Client: The target is Protein yippee-like, from Mesangiospermae: MGRLHLVPLEGEVYTCRHCETQLALAGDIFSRFFQCSHGKAYLFSKVVNVYVGRKEERLMTTGMHTVSDIFCVRCGSILGWKYETAHVVNQRYKEGMFILERFRVLGPDGNNCCESEDSLQEEEEEEEEDDVADDSLNLP

My starting design is a 71-residue minibinder: QEEIFKFFLGEMEEQAKSLTEKEQKQQIKDFLNYMRKRVSKEEIERLFNRYKSMLSPRLQRLFRKKLAELQ

In silico complex, binder last:
Amino acid sequence: MGRLHLVPLEGEVYTCRHCETQLALAGDIFSRFFQCSHGKAYLFSKVVNVYVGRKEERLMTTGMHTVSDIFCVRCGSILGWKYETAHVVNQRYKEGMFILERFRVLGPDGNNCCESEDSLQEEEEEEEEDDVADDSLNLP
Amino acid sequence: QEEIFKFFLGEMEEQAKSLTEKEQKQQIKDFLNYMRKRVSKEEIERLFNRYKSMLSPRLQRLFRKKLAELQ
């Protein structure tokens, strides 16, 4: 019976919703507003503590991709997928990156990612100022 | 990294209809953090100046503001 070897992460960590295994750092987010069939998702440049499944071709909104589902190494829950190959040239930036679906993970403070992202953005906006780009009021 | 920059600006412009201004600010912050791990702030500024015409004037101002806040 082999021991599970988990990669430790330090910082603002996203975790598996079911077992809270550490998966990714907030600093490795490429986009937190990725849209997928089941809802919003994170596109990460790096994810750890996942099991990579079989390569499968999938036709996505942006074209054909070869992807592998990823699973939590601790509990086996499906988390999203890894982009292995993008068949359309302008999508190749995703190769080697990972999708974590928002409803399958917990954010850095253990909150539901679907709701906590909005709260974090609102807090930052309030602190940074009232430099509102009301340029929409000045449109020609 | 030039290709990723151009692609991001295109996505930012396309997604502008779907995102609030708050979400757009966060989108830019995430991208700048990603890029800063790979290239200098000066390189990011150079790339922005080269490709900024891909963005509407409103989005250009938003990007520039967040770029100015970048360490």

Where does it sit?

Consultant: Its first two helices cover the target's Phe30, Phe33, Tyr93 and Met97, with salt bridges to nearby Asp28 and Arg32. All structures and binding effects here are computed, and none is an experimental result.

Client: What does I4R+E11A+E23Q do? Ile4 lies against the target's Phe30 and Tyr93, Glu23 against its Phe33, and Glu11 has no lasting contact.

Consultant: It brings a large predicted gain and becomes the working design. Arg4 keeps both aromatic contacts, reaches the target's Met97 and hydrogen-bonds to its backbone at Tyr93 and Glu95. Ala11 meets Tyr93, and Gln23 adds Leu120. As the binder resettles, its Phe8 engages Phe30 and Tyr93, and its Gln27 bonds to Ser31. Arginine's greasy stem and polar tip plausibly suit this pocket, but the credit is shared.

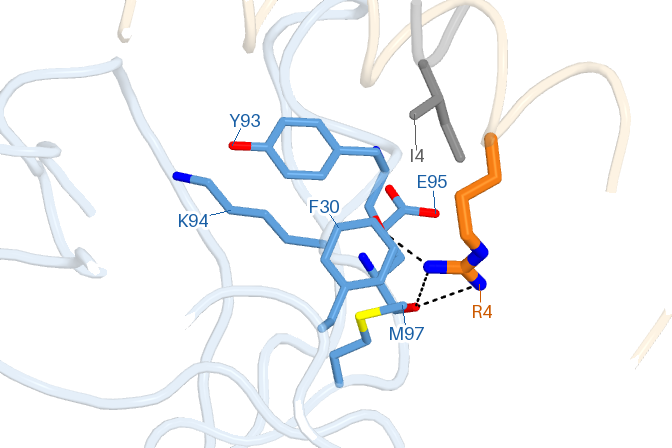
I4R near Phe30, Tyr93, Glu95 and Met97, with the old side chain gray, the new one orange and target residues blue. Only one of the repeated predictions is pictured each time, with dashes for its possible hydrogen bonds; the text follows the consensus of the predictions, so the two can differ.

Client: And R4F+Y34W+R58K? Arg4 makes those backbone bonds, Tyr34 touches the target's Phe30, Ser45 and Met97, and Arg58 has no regular partner.

Consultant: This variant scores far below the working design. Phe4 keeps the nonpolar contacts but cannot supply arginine's hydrogen bonds. Trp34 bonds to the target's Ser45 but leaves Met97. Either loss could matter.

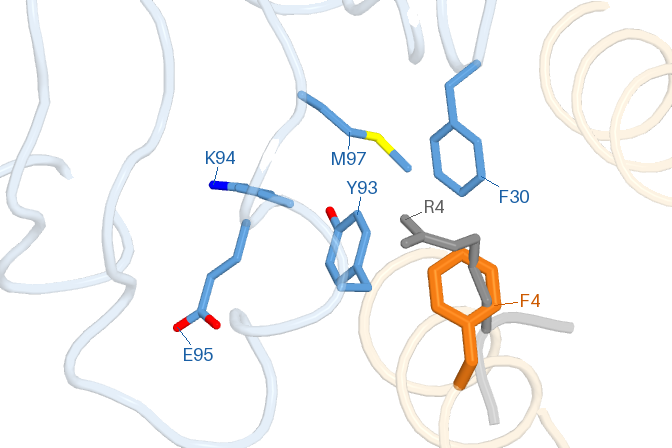
R4F beside the target's Phe30, Tyr93, Glu95 and Met97.

Client: What about F7L+D30K+N33L? Phe7 rests on the target's Val89, Asn90, Arg92 and Tyr93, Asp30 pairs with its Arg32, and Asn33 bonds to its Gly27 backbone.

Consultant: The calculation strongly disfavors it and finds no reliable placement. Lysine would face a like charge at Arg32, and leucine's side chain cannot hydrogen-bond, but these explanations are only inferences.

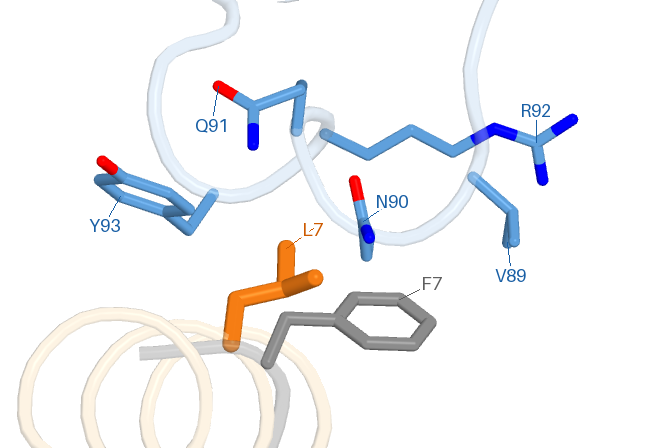
F7L overlaid on the earlier pose, near the target's Val89, Asn90, Arg92 and Tyr93.

Client: How does S18G fare? Ser18 touches the target's Ser136 and bonds to its backbone.

Consultant: The modelled interaction gets weaker. Gly18 loses that contact, and the binder's Phe8 slips off Tyr93. Glycine may also loosen the end of the first helix.

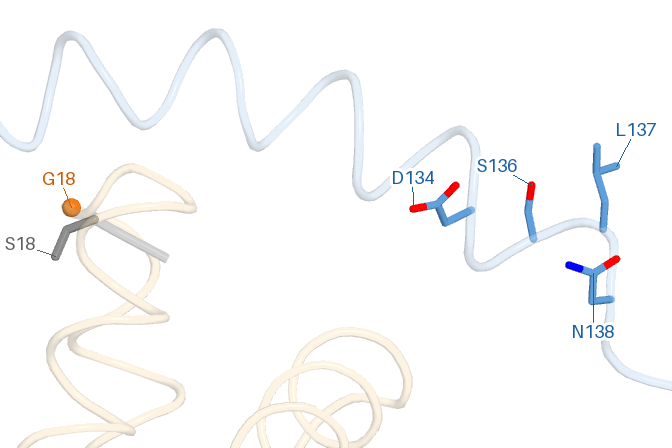
S18G beside the target's Asp134, Ser136 and Leu137.

Client: Take K25R+D30Q+F31V. Lys25 and Asp30 form salt bridges with the target's Glu126 and Arg32, while Phe31 meets its Phe30.

Consultant: That is a large predicted loss, with no trustworthy binding arrangement. Removing the binder's Asp30 charge or shrinking its Phe31 could be responsible.

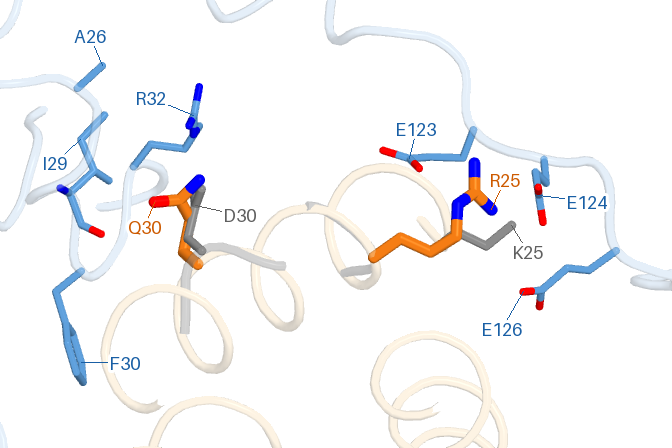
D30Q and K25R overlaid on the earlier pose, near the target's Arg32 and Glu126.

Client: What of E21N? Glu21 sits near a like charge, the target's Glu128.

Consultant: It is expected to reduce affinity sharply. Asn21 only grazes the target's Glu127, while the binder moves, losing its Arg4 and Phe8 contacts with Tyr93 and its Gln27 bond to Ser31. The local chemistry doesn't explain this.

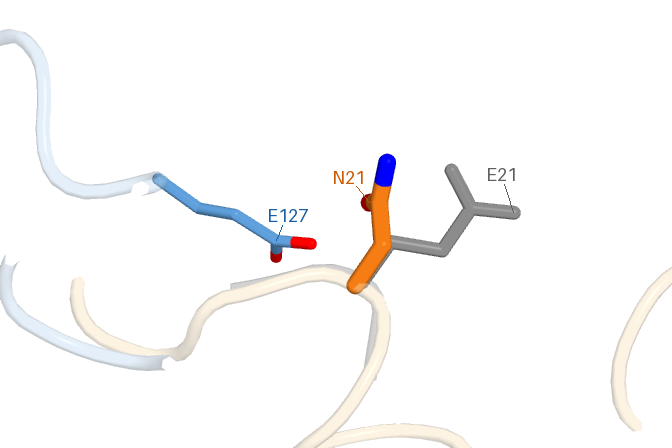
E21N near the target's Glu127, with the old binder overlaid on the new pose.

Client: And F7W+Q23N+K25H? Phe7 covers the target's Val89 and its neighbors, Gln23 touches Phe33 and Leu120, and Lys25 pairs with Glu126.

Consultant: It scores below the working design. Trp7 loses the target's Asn90, which the binder's Glu14 picks up. Asn23 hardly reaches Phe33, and His25 drops the salt bridge. The shorter side chains at 23 and 25 may contribute.

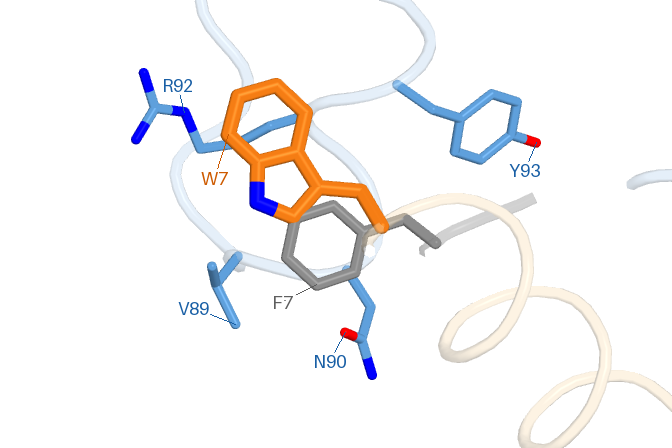
F7W beside the target's Val89, Asn90, Arg92 and Tyr93.

Client: Consider A11E+T20A+Q27E. Ala11 touches the target's Tyr93, Thr20 has no stable contact, and Gln27 bonds to Ser31 and leans on Phe33.

Consultant: The modelled interaction becomes much weaker. Glu11 still touches Tyr93, and Glu27 even adds the target's Arg32 backbone, but the binder's Arg4 leaves Phe30 and its Phe8 leaves Tyr93. Partly burying new charges may be costly.

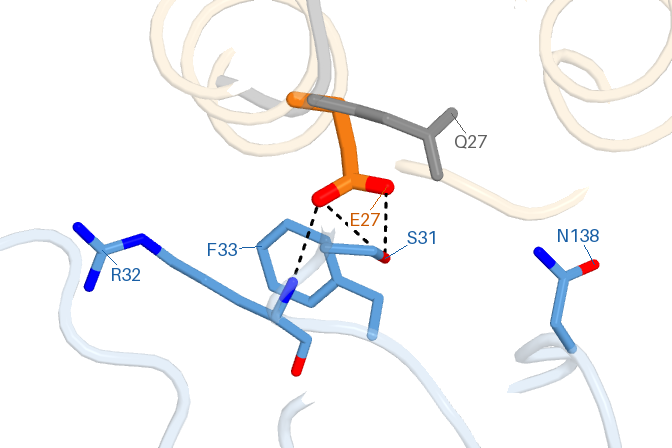
Q27E beside the target's Ser31, Arg32 and Phe33.

Client: What happens with R61I? Arg61, in the fourth helix, has no consistent target contact.

Consultant: A large loss is predicted. Ile61 finds no partner either, yet the binder shifts and its Phe8 loses Tyr93. The contacts at 61 leave the cause unclear.

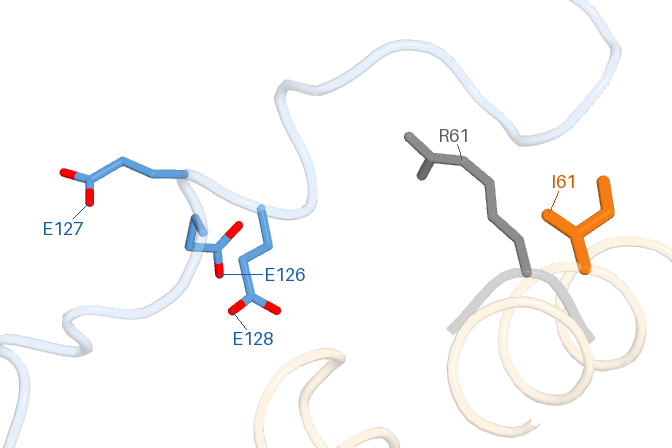
R61I with the target's Glu126, Glu127 and Glu128.

Client: And R58Q? Arg58, in the same helix, also lacks a lasting contact.

Consultant: This is favored by the calculation and joins the working design. The binder adjusts its position, but Gln58 gains no partner, so direct contacts don't account for the improvement.

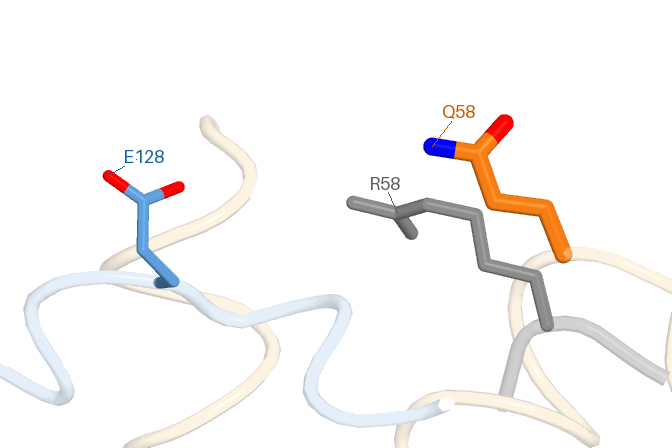
R58Q with the target's Glu128.

Client: What about A11F, where alanine touches the target's Tyr93?

Consultant: It scores far lower. Phe11 meets the target's Phe34 instead, and the binder's Phe8 also comes off Tyr93. The ring probably needs more room than this spot offers.

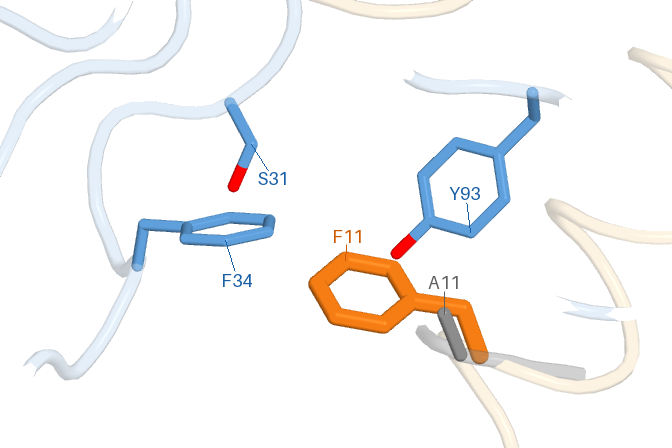
A11F among the target's Ser31, Phe34 and Tyr93.

Client: How about F7Y+E21K+K65E? Phe7 now touches the target's Val89 and Asn90, while Glu21 and Lys65 have no regular partners.

Consultant: Predicted binding is essentially unchanged, so the working design stays. Tyr7 adds the target's Tyr93, Lys21 brushes Asp131, and Glu65 remains free. Tyrosine seems tolerated, presumably because it preserves the ring.

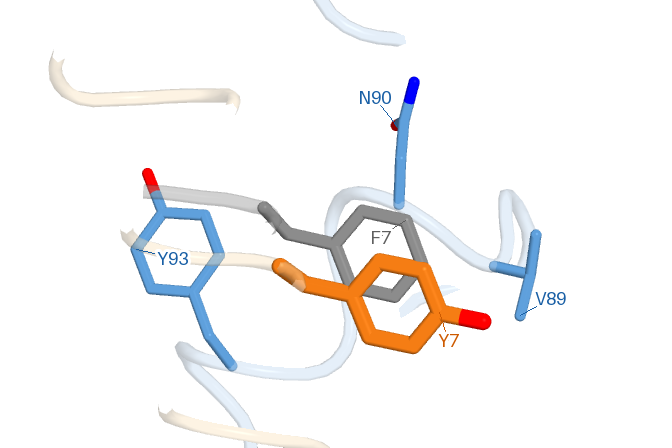
F7Y beside the target's Val89, Asn90 and Tyr93.

Client: And F7Y+E21K+Q27N? This also replaces Gln27, which contacts the target's Ser31 and Phe33.

Consultant: It scores level with the working design and isn't carried forward. Tyr7 again reaches Tyr93, Lys21 is unpaired, and Asn27 keeps both of glutamine's contacts. The binder's Phe8 and Gln15 also meet Ser31. Either neutral amide appears to serve at 27.

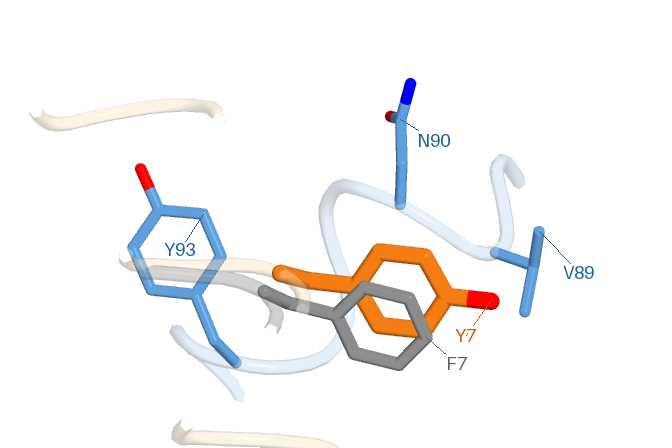
F7Y in this variant, with the target's Val89, Asn90 and Tyr93.

Client: What does E3R+Q27E+E69V do? Glu3 grazes the target's Arg92, Gln27 holds Ser31 and Phe33, and Glu69 has no fixed partner.

Consultant: The calculation heavily disfavors it. Arg3 puts a positive charge beside Arg92. Glu27 again adds the target's Arg32 backbone, and the binder's Phe8 again leaves Tyr93. Repulsion and the acid at 27 are both suspects, though neither is isolated.

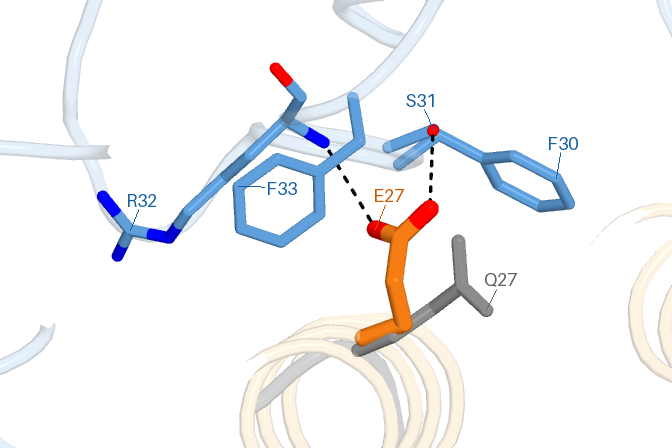
Q27E beside the target's Phe30, Ser31, Arg32 and Phe33.

Client: Take F8M+K22L+K37Q. Phe8 touches the target's Phe30 and Tyr93, Lys22 pairs with Glu123, and Lys37 with Asp28 and the Gly27 backbone.

Consultant: Expected affinity falls steeply. Met8 keeps both aromatic partners, Leu22 lies along the target's Leu120, Glu122 and Glu123, and Gln37 retains the backbone bond. But both salt bridges vanish, and the binder's Arg4 loses Phe30 and Met97. The new packing apparently doesn't compensate.

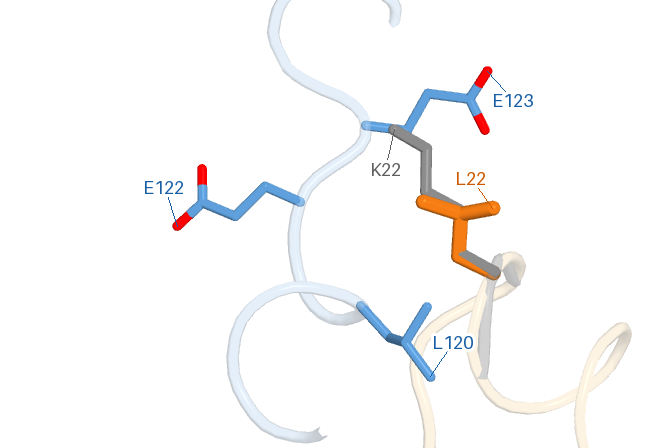
K22L near the target's Leu120, Glu122 and Glu123, with the old binder overlaid on the new pose.

Client: And F8Y+A11G+Q15H? Phe8 meets the target's Phe30 and Tyr93, Ala11 meets Tyr93, and Gln15 skims Ser31, Phe34 and Tyr93.

Consultant: The result is a large predicted loss. Tyr8 trades Tyr93 for Met97, and Gly11 scarcely reaches Tyr93. His15 engages Phe34 and bonds to Ser31, while the binder's Gln27 loses Ser31 and Phe33. A poorer grip on Tyr93 may be part of the cause.

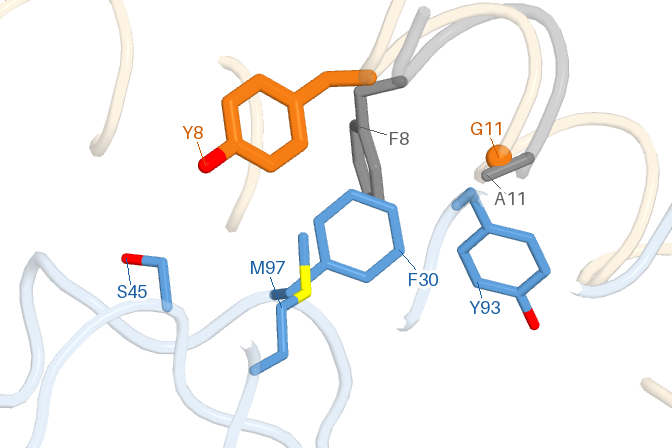
F8Y and A11G near the target's Phe30, Tyr93 and Met97, with the old binder overlaid on the new pose.

Client: What about Q27K+K29N+E69R? Of these, only Gln27 has steady partners, the target's Ser31 and Phe33.

Consultant: It falls far below the working design, and the prediction cannot place it with confidence. A lysine near the target's Arg32 could be unfavorable, though the other replacements may contribute.

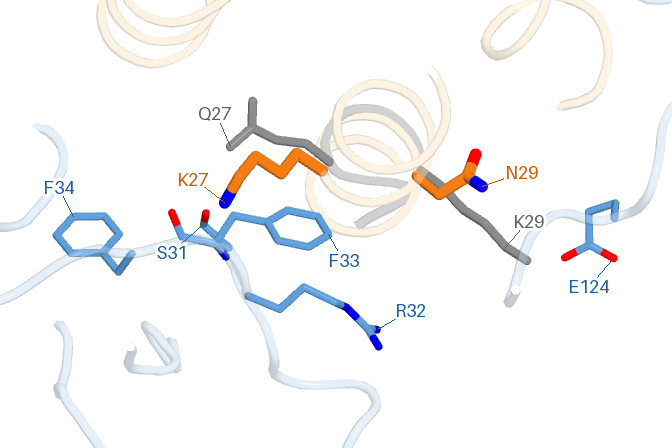
Q27K and K29N overlaid on the earlier pose, near the target's Ser31, Arg32 and Phe33.

Client: And N33T+R61Y+K66H? Asn33 bonds to the target's Gly27 backbone, while Arg61 and Lys66 lack stable contacts.

Consultant: The modelled interaction weakens greatly. Thr33 loses the bond, perhaps for lack of reach, and Tyr61 and His66 find no partners. Replacing Arg61 alone with isoleucine also scores poorly, so position 33 may not be the whole explanation.

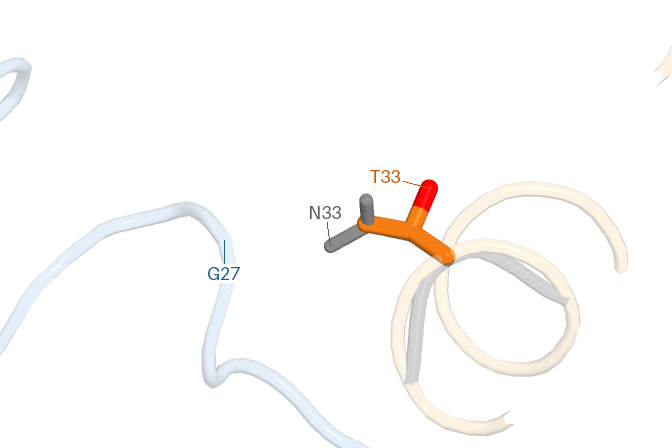
N33T near the target's Gly27, with the old binder overlaid on the new pose.

Client: Which design comes out best?

Consultant: I4R+E11A+E23Q+R58Q, which scores far above the start and has a confidently predicted interface: QEERFKFFLGAMEEQAKSLTEKQQKQQIKDFLNYMRKRVSKEEIERLFNRYKSMLSPQLQRLFRKKLAELQ

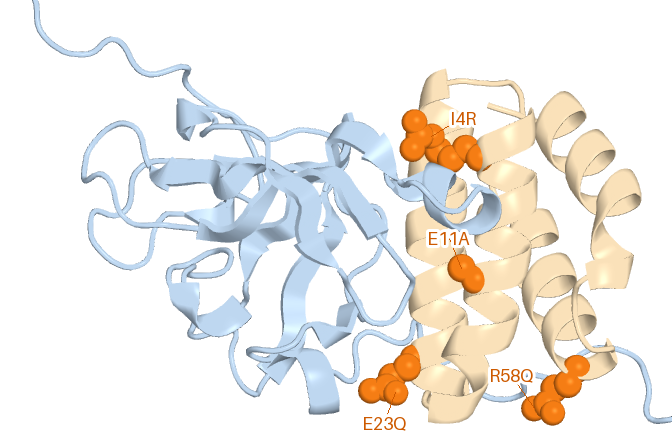
The final complex, with the target pale blue, the binder pale orange and side chains that differ from the start as orange spheres.

Client: So what does this target want from a binder?

Consultant: The predictions favor close coverage of its Phe30 and Tyr93. On the binder's first helix, that means Arg4 for packing and backbone bonds, phenylalanine or tyrosine at 7, Phe8, and a small alanine at 11. Losing Phe8's contact with Tyr93 repeatedly accompanies poorer scores.

On the second helix, the favored design sets Phe31 and Tyr34 against the target's Phe30, Gln23 and Gln26 against its Phe33, and a neutral amide at 27 beside its Ser31. Around them, the binder's Asp30 pairs with Arg32, Lys22 with Glu123 and Lys37 with Asp28, while Asn33 bonds to the Gly27 backbone. Most of this evidence comes from combined replacements, so individual roles remain inferred.

The calculations argue against bulk at binder position 11, charge at 27, glycine at 18, asparagine at 21 and removal of the salt bridges. They also favor Gln58 and keeping Arg61, so even positions without direct contacts deserve care.